How does a nanobody grip a protein surface where greasy side chains lie beside charged and polar ones? It has to cover the first kind without stranding the second away from water. The target here is the small ribosomal subunit protein eS4 from Nitrososphaerota. All structures and outcomes below are computed rather than measured, and real binding may differ.

Target sequence: MEERFTVDGITRKSLHHGVGLMDVIELQGVPEVYRLVPKDLTVLKPITINASEKTKKLLKVTKKVTIKGKKTQIGFHDGRNLISDAKVNVGDTCLVQVPETKILDVIKLEKGVQVIVTSGVNVGKTGKIAEIEGGTFVLPQRALVDIDDRQIEIPSDLVMAVGKDKPVIQIQ

Starting nanobody: QVQLQESGGGLVQAGGSLRLSCVASGRILGSYMDVWFRQAPGKERKFVAAIFRHFLFYAESVKGRFTISRDNAKNTVHLQMNSLKPEDTAVYYCHSVPQGSDDDYWGKGTQVTVSS

The two are predicted to dock like this:
Amino acid sequence: MEERFTVDGITRKSLHHGVGLMDVIELQGVPEVYRLVPKDLTVLKPITINASEKTKKLLKVTKKVTIKGKKTQIGFHDGRNLISDAKVNVGDTCLVQVPETKILDVIKLEKGVQVIVTSGVNVGKTGKIAEIEGGTFVLPQRALVDIDDRQIEIPSDLVMAVGKDKPVIQIQ
Amino acid sequence: QVQLQESGGGLVQAGGSLRLSCVASGRILGSYMDVWFRQAPGKERKFVAAIFRHFLFYAESVKGRFTISRDNAKNTVHLQMNSLKPEDTAVYYCHSVPQGSDDDYWGKGTQVTVSS
Repeated sequence: MEERFTVDGITRKSLHHGVGLMDVIELQGVPEVYRLVPKDLTVLKPITINASEKTKKLLKVTKKVTIKGKKTQIGFHDGRNLISDAKVNVGDTCLVQVPETKILDVIKLEKGVQVIVTSGVNVGKTGKIAEIEGGTFVLPQRALVDIDDRQIEIPSDLVMAVGKDKPVIQIQ
Repeated sequence: QVQLQESGGGLVQAGGSLRLSCVASGRILGSYMDVWFRQAPGKERKFVAAIFRHFLFYAESVKGRFTISRDNAKNTVHLQMNSLKPEDTAVYYCHSVPQGSDDDYWGKGTQVTVSS
């Protein structure tokens, strides 16, 4: 067996390649398709997804820089970069088609969107943003998220927007 | 000269539990990917559960009932099988890909029979 698995539709044969949040995983000889989603403080878990979604991935924008020719390079949480004129800010989420990294939709990190908590004591929980509080010199930007029957204040870098009324792809 | 040997199979009543073990003979320190497959009489070999790095994967038919784990100190992979059903009856095979190896290894299988 030379080809063991795919990550985001790209076949891998050696495992110095990192795998992480929202990666789509297929294993040789295994018919199921998986997505890595938050489970607890230190661990992601694979969930089984419908094969129709194996080409779709959520990417959180982590950087945005102007490069030569006044083009914008967008950096994502999984380390990939994309030159695009898409109107995004750091903290927004892109729905992309993999392996080619084509932006299909943009989910702004804003009041009224659904998020999943990606780290911290509330990791793995989902909820709707009730309010975004701007960062200060001492405190980073924070989101007030309706989780269960209470509102919880969470640093914005610990959440990922996943959809408006509901997640745009399976994440649980 | 690495060989895998499964053990822990046998006959059990429906609803019962079994714990399979797969022990590597020779020096395999830390597997990269370990997989349990099963093959029922007259059927193709099917995926059951895998450890890939530190992630655990399960076939939908066993999710919530089976647990795969690895003990690297003993070069052993386990499959804890709970709430067994007659449809779990099969020969169970372990398959291991050691870290840093181009080769993979298969066990000879252990029979699991679940009676009604």

Numbering runs sequentially along each chain, not by an antibody scheme. In the starting model, binder F52, F55 and F57 in CDR2 cover a hydrophobic patch that includes target F5, L15, I25, L27, Y34, L36 and P46. Binder Y58 hydrogen-bonds through its backbone to target Y34, and framework E60 bonds to target T48. All mutations are in the binder, and each mutant is compared with the parent sequence, the best design up to that point.

There is reason to expect that A59->L makes binding neither stronger nor weaker. This CDR2 alanine only grazes target E32 and Y34, and leucine grazes just E32. The extra carbon buries little, and the parent sequence stays.

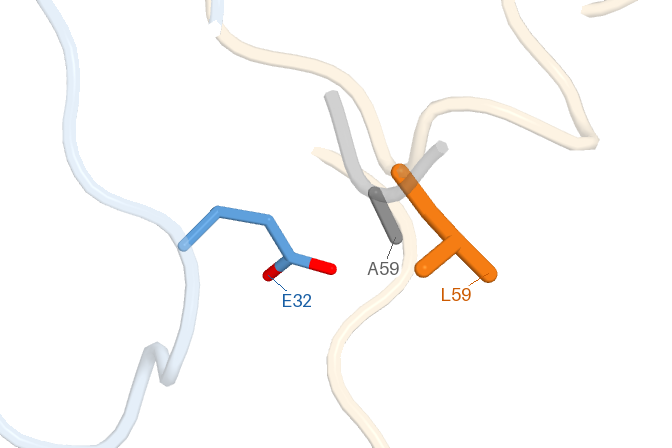
A59->L beside target E32, with the old side chain gray, the new one orange and the target blue, as in all close-ups. The close-ups each come from a single predicted structure, whose polar contacts are dashed; the text goes by what most predictions agree on, which may be fewer bonds.

Swapped into the parent sequence, Y32->R + F57->N is predicted to impair binding. In the parent, Y32 of CDR1 rests on target F5 and L15, while F57 covers target I25, L27, Y34 and P46. The mutant has no reliable pose. Polar groups probably suit this greasy surface poorly, though the two mutations cannot be separated. Neither is kept.

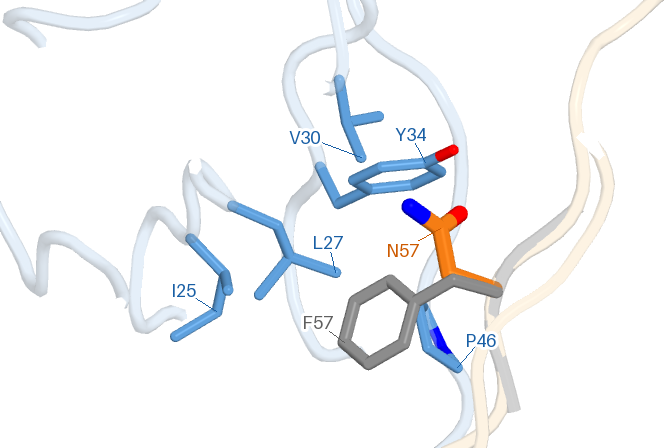
F57->N with target I25, L27, V30, Y34 and P46, the mutant overlaid on the parent's pose.

Predicted binding strength for R53->I is far higher than for the parent sequence. The CDR2 arginine lies against target L15 and hydrogen-bonds to the backbone of target H17. Isoleucine gives up that bond and touches target L15 and V19. Elsewhere, contact with target I25 passes from binder F57 to F52, and binder D104 forms a salt bridge with target R4. A long, positive side chain may be a burden here. This mutant becomes the parent.

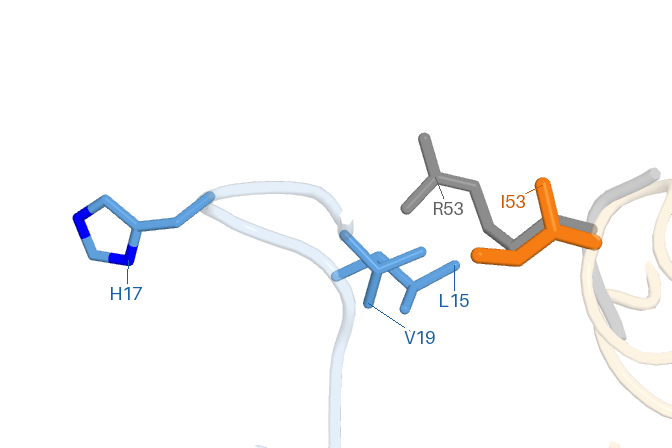
R53->I with target L15, H17 and V19.

With M33->D + F55->L + L56->E + V97->M, the modelled association seems to improve. In CDR1, position 33 leaves target L27 and merely brushes target F5. Binder L55 keeps target L36 and P46 but loses V19 and L44. Position 56 still skims target P46, and position 97 in CDR3 still leans on target R4. Meanwhile binder F57 gains target L15 and I25, I53 meets target H16, and Y32 leaves target F5 and L15. The contacts single out no cause, and all four mutations go forward.

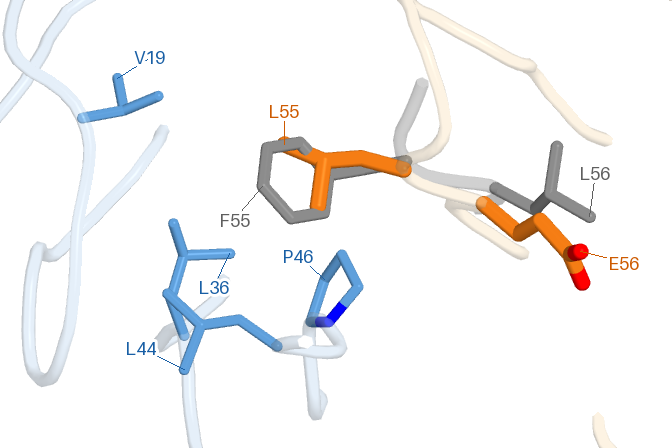
F55->L and L56->E with target V19, L36, L44 and P46.

When L29->V + I53->D is set against the parent sequence, its predicted binding is indistinguishable. Position 29 in CDR1 has no stable contact either way. At 53, nonpolar contact with target H16 gives way to a hydrogen bond with the same histidine, apparently an even trade. The parent stays.

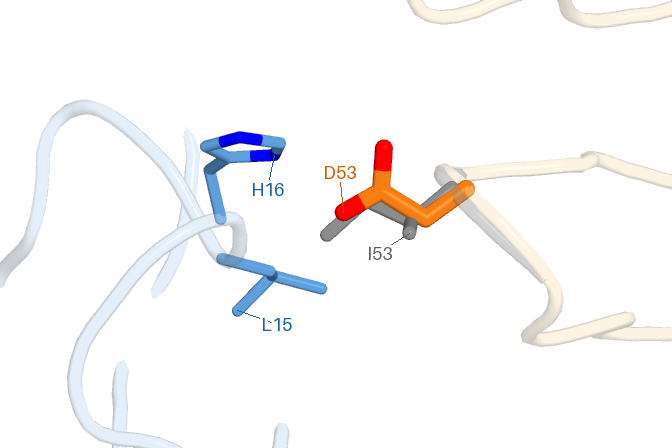
I53->D with target L15 and H16.

D104->E is expected to leave binding about as strong as before. This CDR3 aspartate has no lasting contact in the current parent, and the longer glutamate just reaches target M1. A salt bridge appears between binder D33 and target R4 without evident benefit. The mutation is not kept.

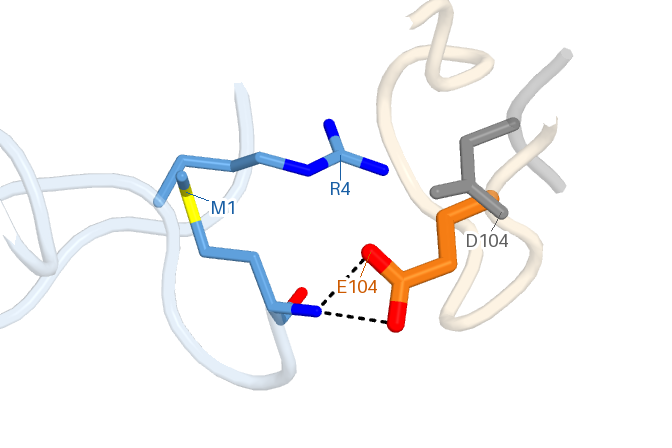
D104->E with target M1 and R4.

Introducing D33->E + L55->I + A59->L + D102->N severely impairs predicted binding. Binder E33 presses on target F5, I55 retains target L36 and P46, L59 grazes target E32, and N102 in CDR3 loses a faint contact with target R4. The pose shifts: binder I53 leaves target H16, and E60 loses its hydrogen bonds to target E32 and T48. A59->L was neutral earlier, so suspicion falls on the others or on the combination. The parent stays.

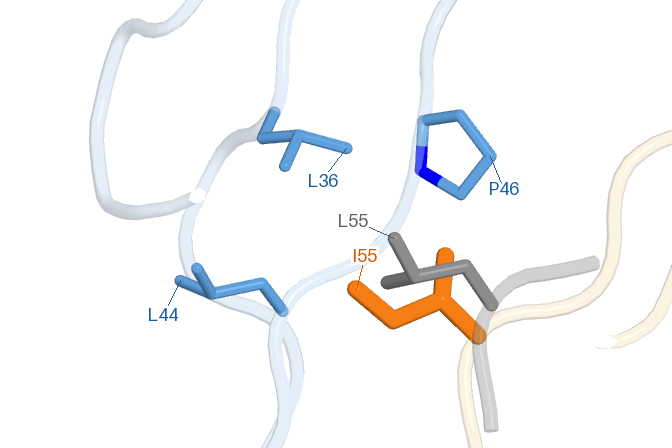
L55->I with target L36, L44 and P46.

For D33->E + F52->L + L55->D + F57->L, computed binding strength is far lower than the parent's, and no dependable pose emerges. The mutant removes the rings covering target F5, L15, I25, L27 and Y34, and puts a carboxylate where leucine met target L36 and P46. Burying that charge would plausibly be costly, but no mutation is tested alone. All are discarded.

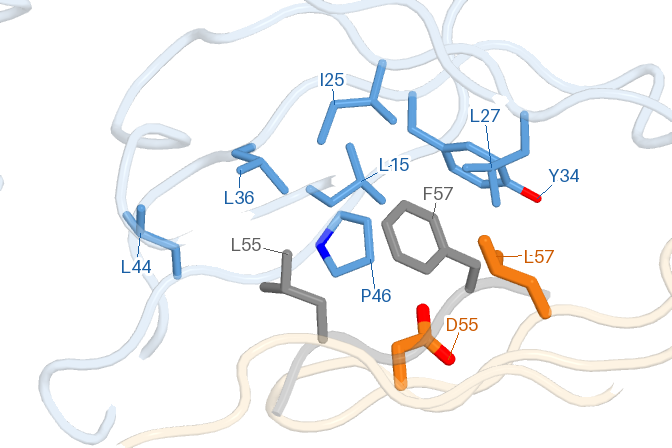
F57->L and L55->D with target L15, I25, L27, Y34, L36, L44 and P46.

With F52->W + I53->Y + M97->Q + D102->E, the predicted association deteriorates sharply. Binder W52 keeps target F5 and L15 but loses L27, and Y53 moves from target H16 to L15. Binder Q97 adds a hydrogen bond to target R4, and E102 settles against target M1, yet these do not compensate. Two enlarged neighbors in CDR2 may crowd the site. The parent stays.

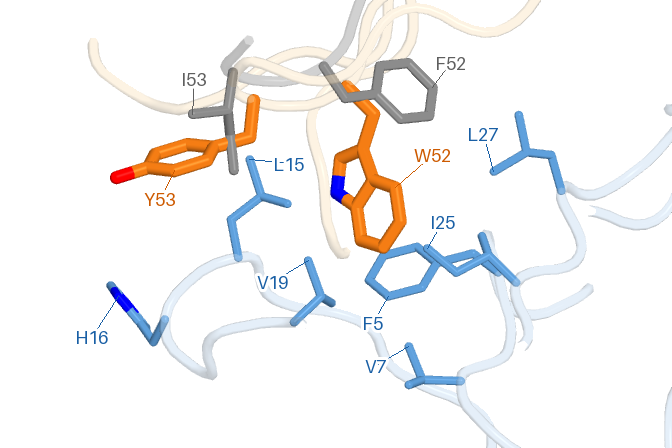
F52->W and I53->Y with target F5, L15, H16 and L27 among the nearby residues.

Tested alone, I53->D gives modelled binding level with the parent's. The aspartate only brushes target H16 this time, so its hydrogen bond is not dependable. Since an acid does as well as isoleucine, the earlier gain probably owes more to removing arginine than to adding grease. The parent is unchanged.

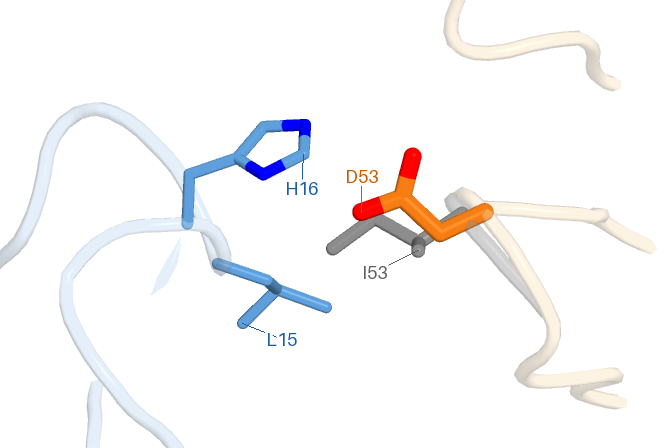
I53->D with target L15 and H16.

There is reason to expect that F52->I + I53->D makes binding stronger. Binder I52 holds target F5 and L15, though not L27 in this model, and D53 hydrogen-bonds to target H16. Binder D33 forms a salt bridge with target R4 and D102 bonds to the backbone of target M1, while E60 loses its bond to target T48. Because I53->D alone is neutral, the gain points to F52->I, by itself or with the aspartate. A compact side chain may let the loop seat better. Both enter the parent sequence.

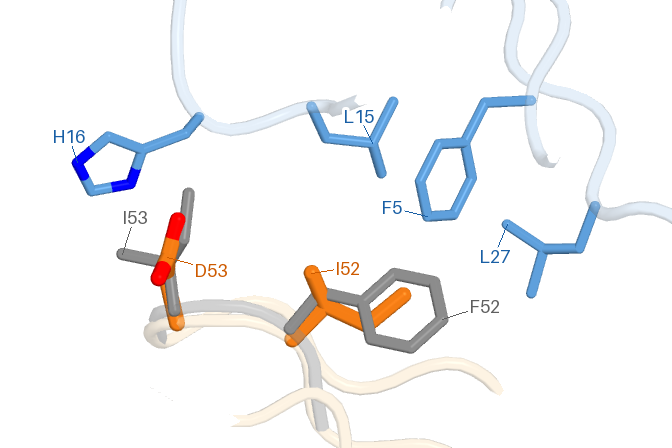
F52->I and I53->D with target F5, L15, H16 and L27.

Placed in this parent, I28->S + H54->K + Q99->I + G100->D boosts predicted binding. Positions 28 and 100 make no stable contact before or after, and position 54 loses a light touch on target V43 and L44. In CDR3, I99 lies against target H16, which glutamine only skimmed. Binder D53 also leans on that histidine, and D33 trades its salt bridge with target R4 for a hydrogen bond to it. Enclosing target H16 is a plausible explanation, although no mutation is isolated. All four are carried forward.

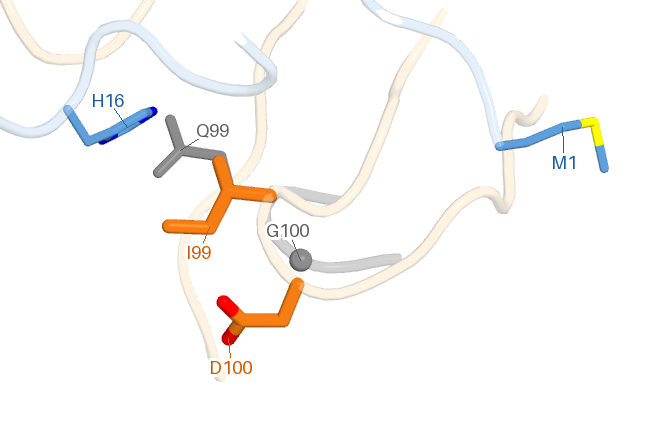
Q99->I and G100->D with target M1 and H16.

Binding strength for S31->A + D33->Y + D53->Y + D102->E is computed to be far below the parent's. Binder positions 31, 33 and 53 all let go of target H16, with Y33 turning to target L27 and Y53 to target L15, while E102 rests on target M1. Binder I52 loses target L27, which it reaches in the parent, and F57 loses target L15. The tyrosines seem to compete with existing contacts, and the mutant is dropped.

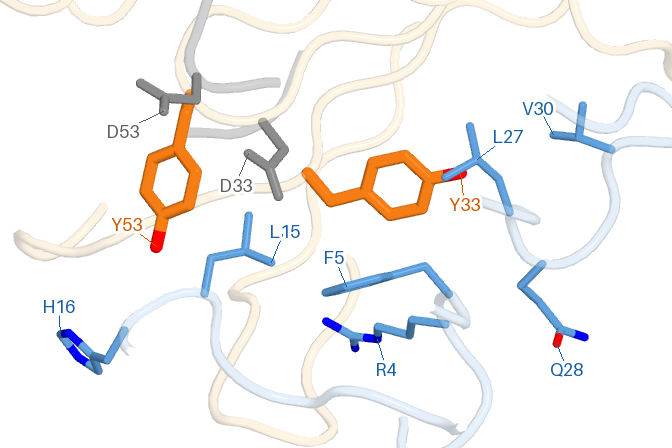
D33->Y and D53->Y with target L15, H16 and L27 among the nearby residues.

With Y58->G + A59->F, the modelled association weakens greatly. The backbone hydrogen bond from position 58 to target Y34 disappears. Binder F59 covers target L27, V30 and Y34, but in a different pose. Glycine may loosen the strand, or the new ring may force the move. The parent stays.

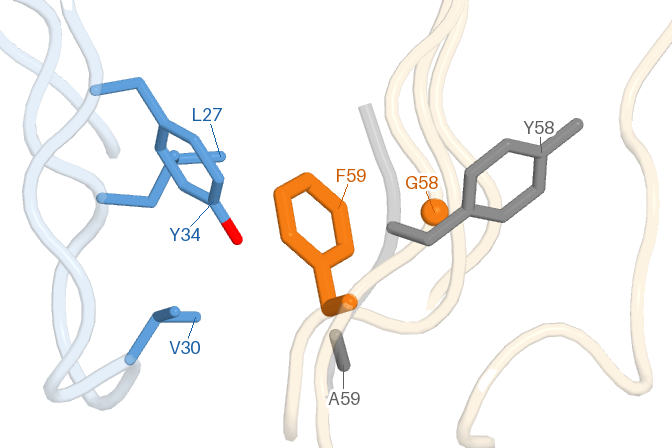
A59->F and Y58->G with target L27, V30 and Y34, the parent overlaid on the mutant's pose.

Set against the parent sequence, D33->G + E56->S has far inferior predicted binding. Position 56 skims target P46 either way, but glycine at 33 loses the hydrogen bond to target H16, and binder D53 and I99 lose that histidine too. Binder Y32 moves onto target S14 and H16, and D104 pairs with target R4, without making up the loss. D33 probably helps organize this region, although serine may contribute to the decline. Neither mutation is kept.

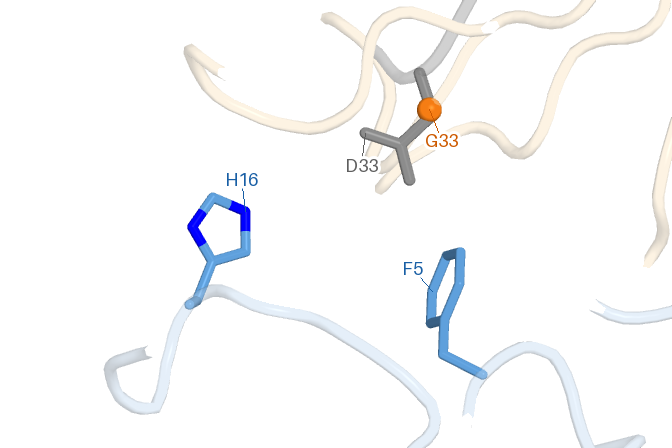
D33->G with target F5 and H16.

The best design is therefore the parent formed by I28->S + H54->K + Q99->I + G100->D on top of the earlier retained mutations. It is predicted to bind far better than the start, with a confidently modelled interface.

Final nanobody: QVQLQESGGGLVQAGGSLRLSCVASGRSLGSYDDVWFRQAPGKERKFVAAIIDKLEFYAESVKGRFTISRDNAKNTVHLQMNSLKPEDTAVYYCHSMPIDSDDDYWGKGTQVTVSS

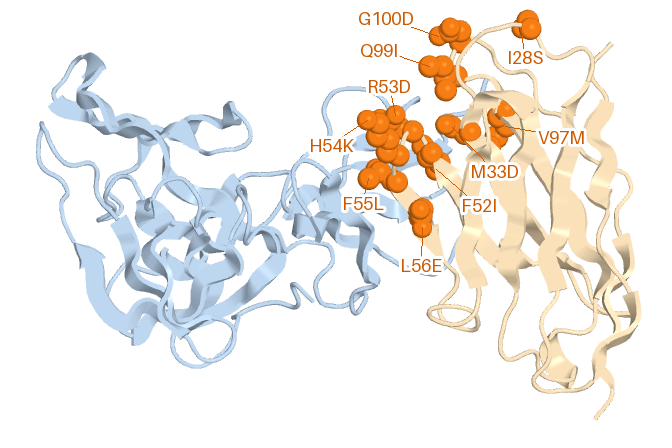
The whole final complex, with the target pale blue, the binder pale orange and side chains that differ from the start as orange spheres.

The predictions favor a hydrophobic CDR2 core of measured size: compact isoleucine at binder 52 on target F5, L15 and L27, leucine at 55 on target L36 and P46, and phenylalanine at 57 across target L15, I25, L27, Y34 and P46. Framework F47 extends the cover to target L27 and V30. One edge is held by hydrogen bonds, from the backbone of binder Y58 to target Y34 and from E60 to target E32 and T48. At the other, the favored design surrounds target H16 with a hydrogen-bonding aspartate at 33, a modest side chain such as aspartate at 53 and isoleucine at 99, while M97 lies along target R4.

The predictions argue against arginine at 53. With less certainty, because these mutations come in groups, they also disfavor large aromatics at 33, 52, 53 or 59, polar residues at 55 or 57, glycine at 58, and replacing D33. An added hydrogen bond or salt bridge does not by itself promise stronger predicted binding.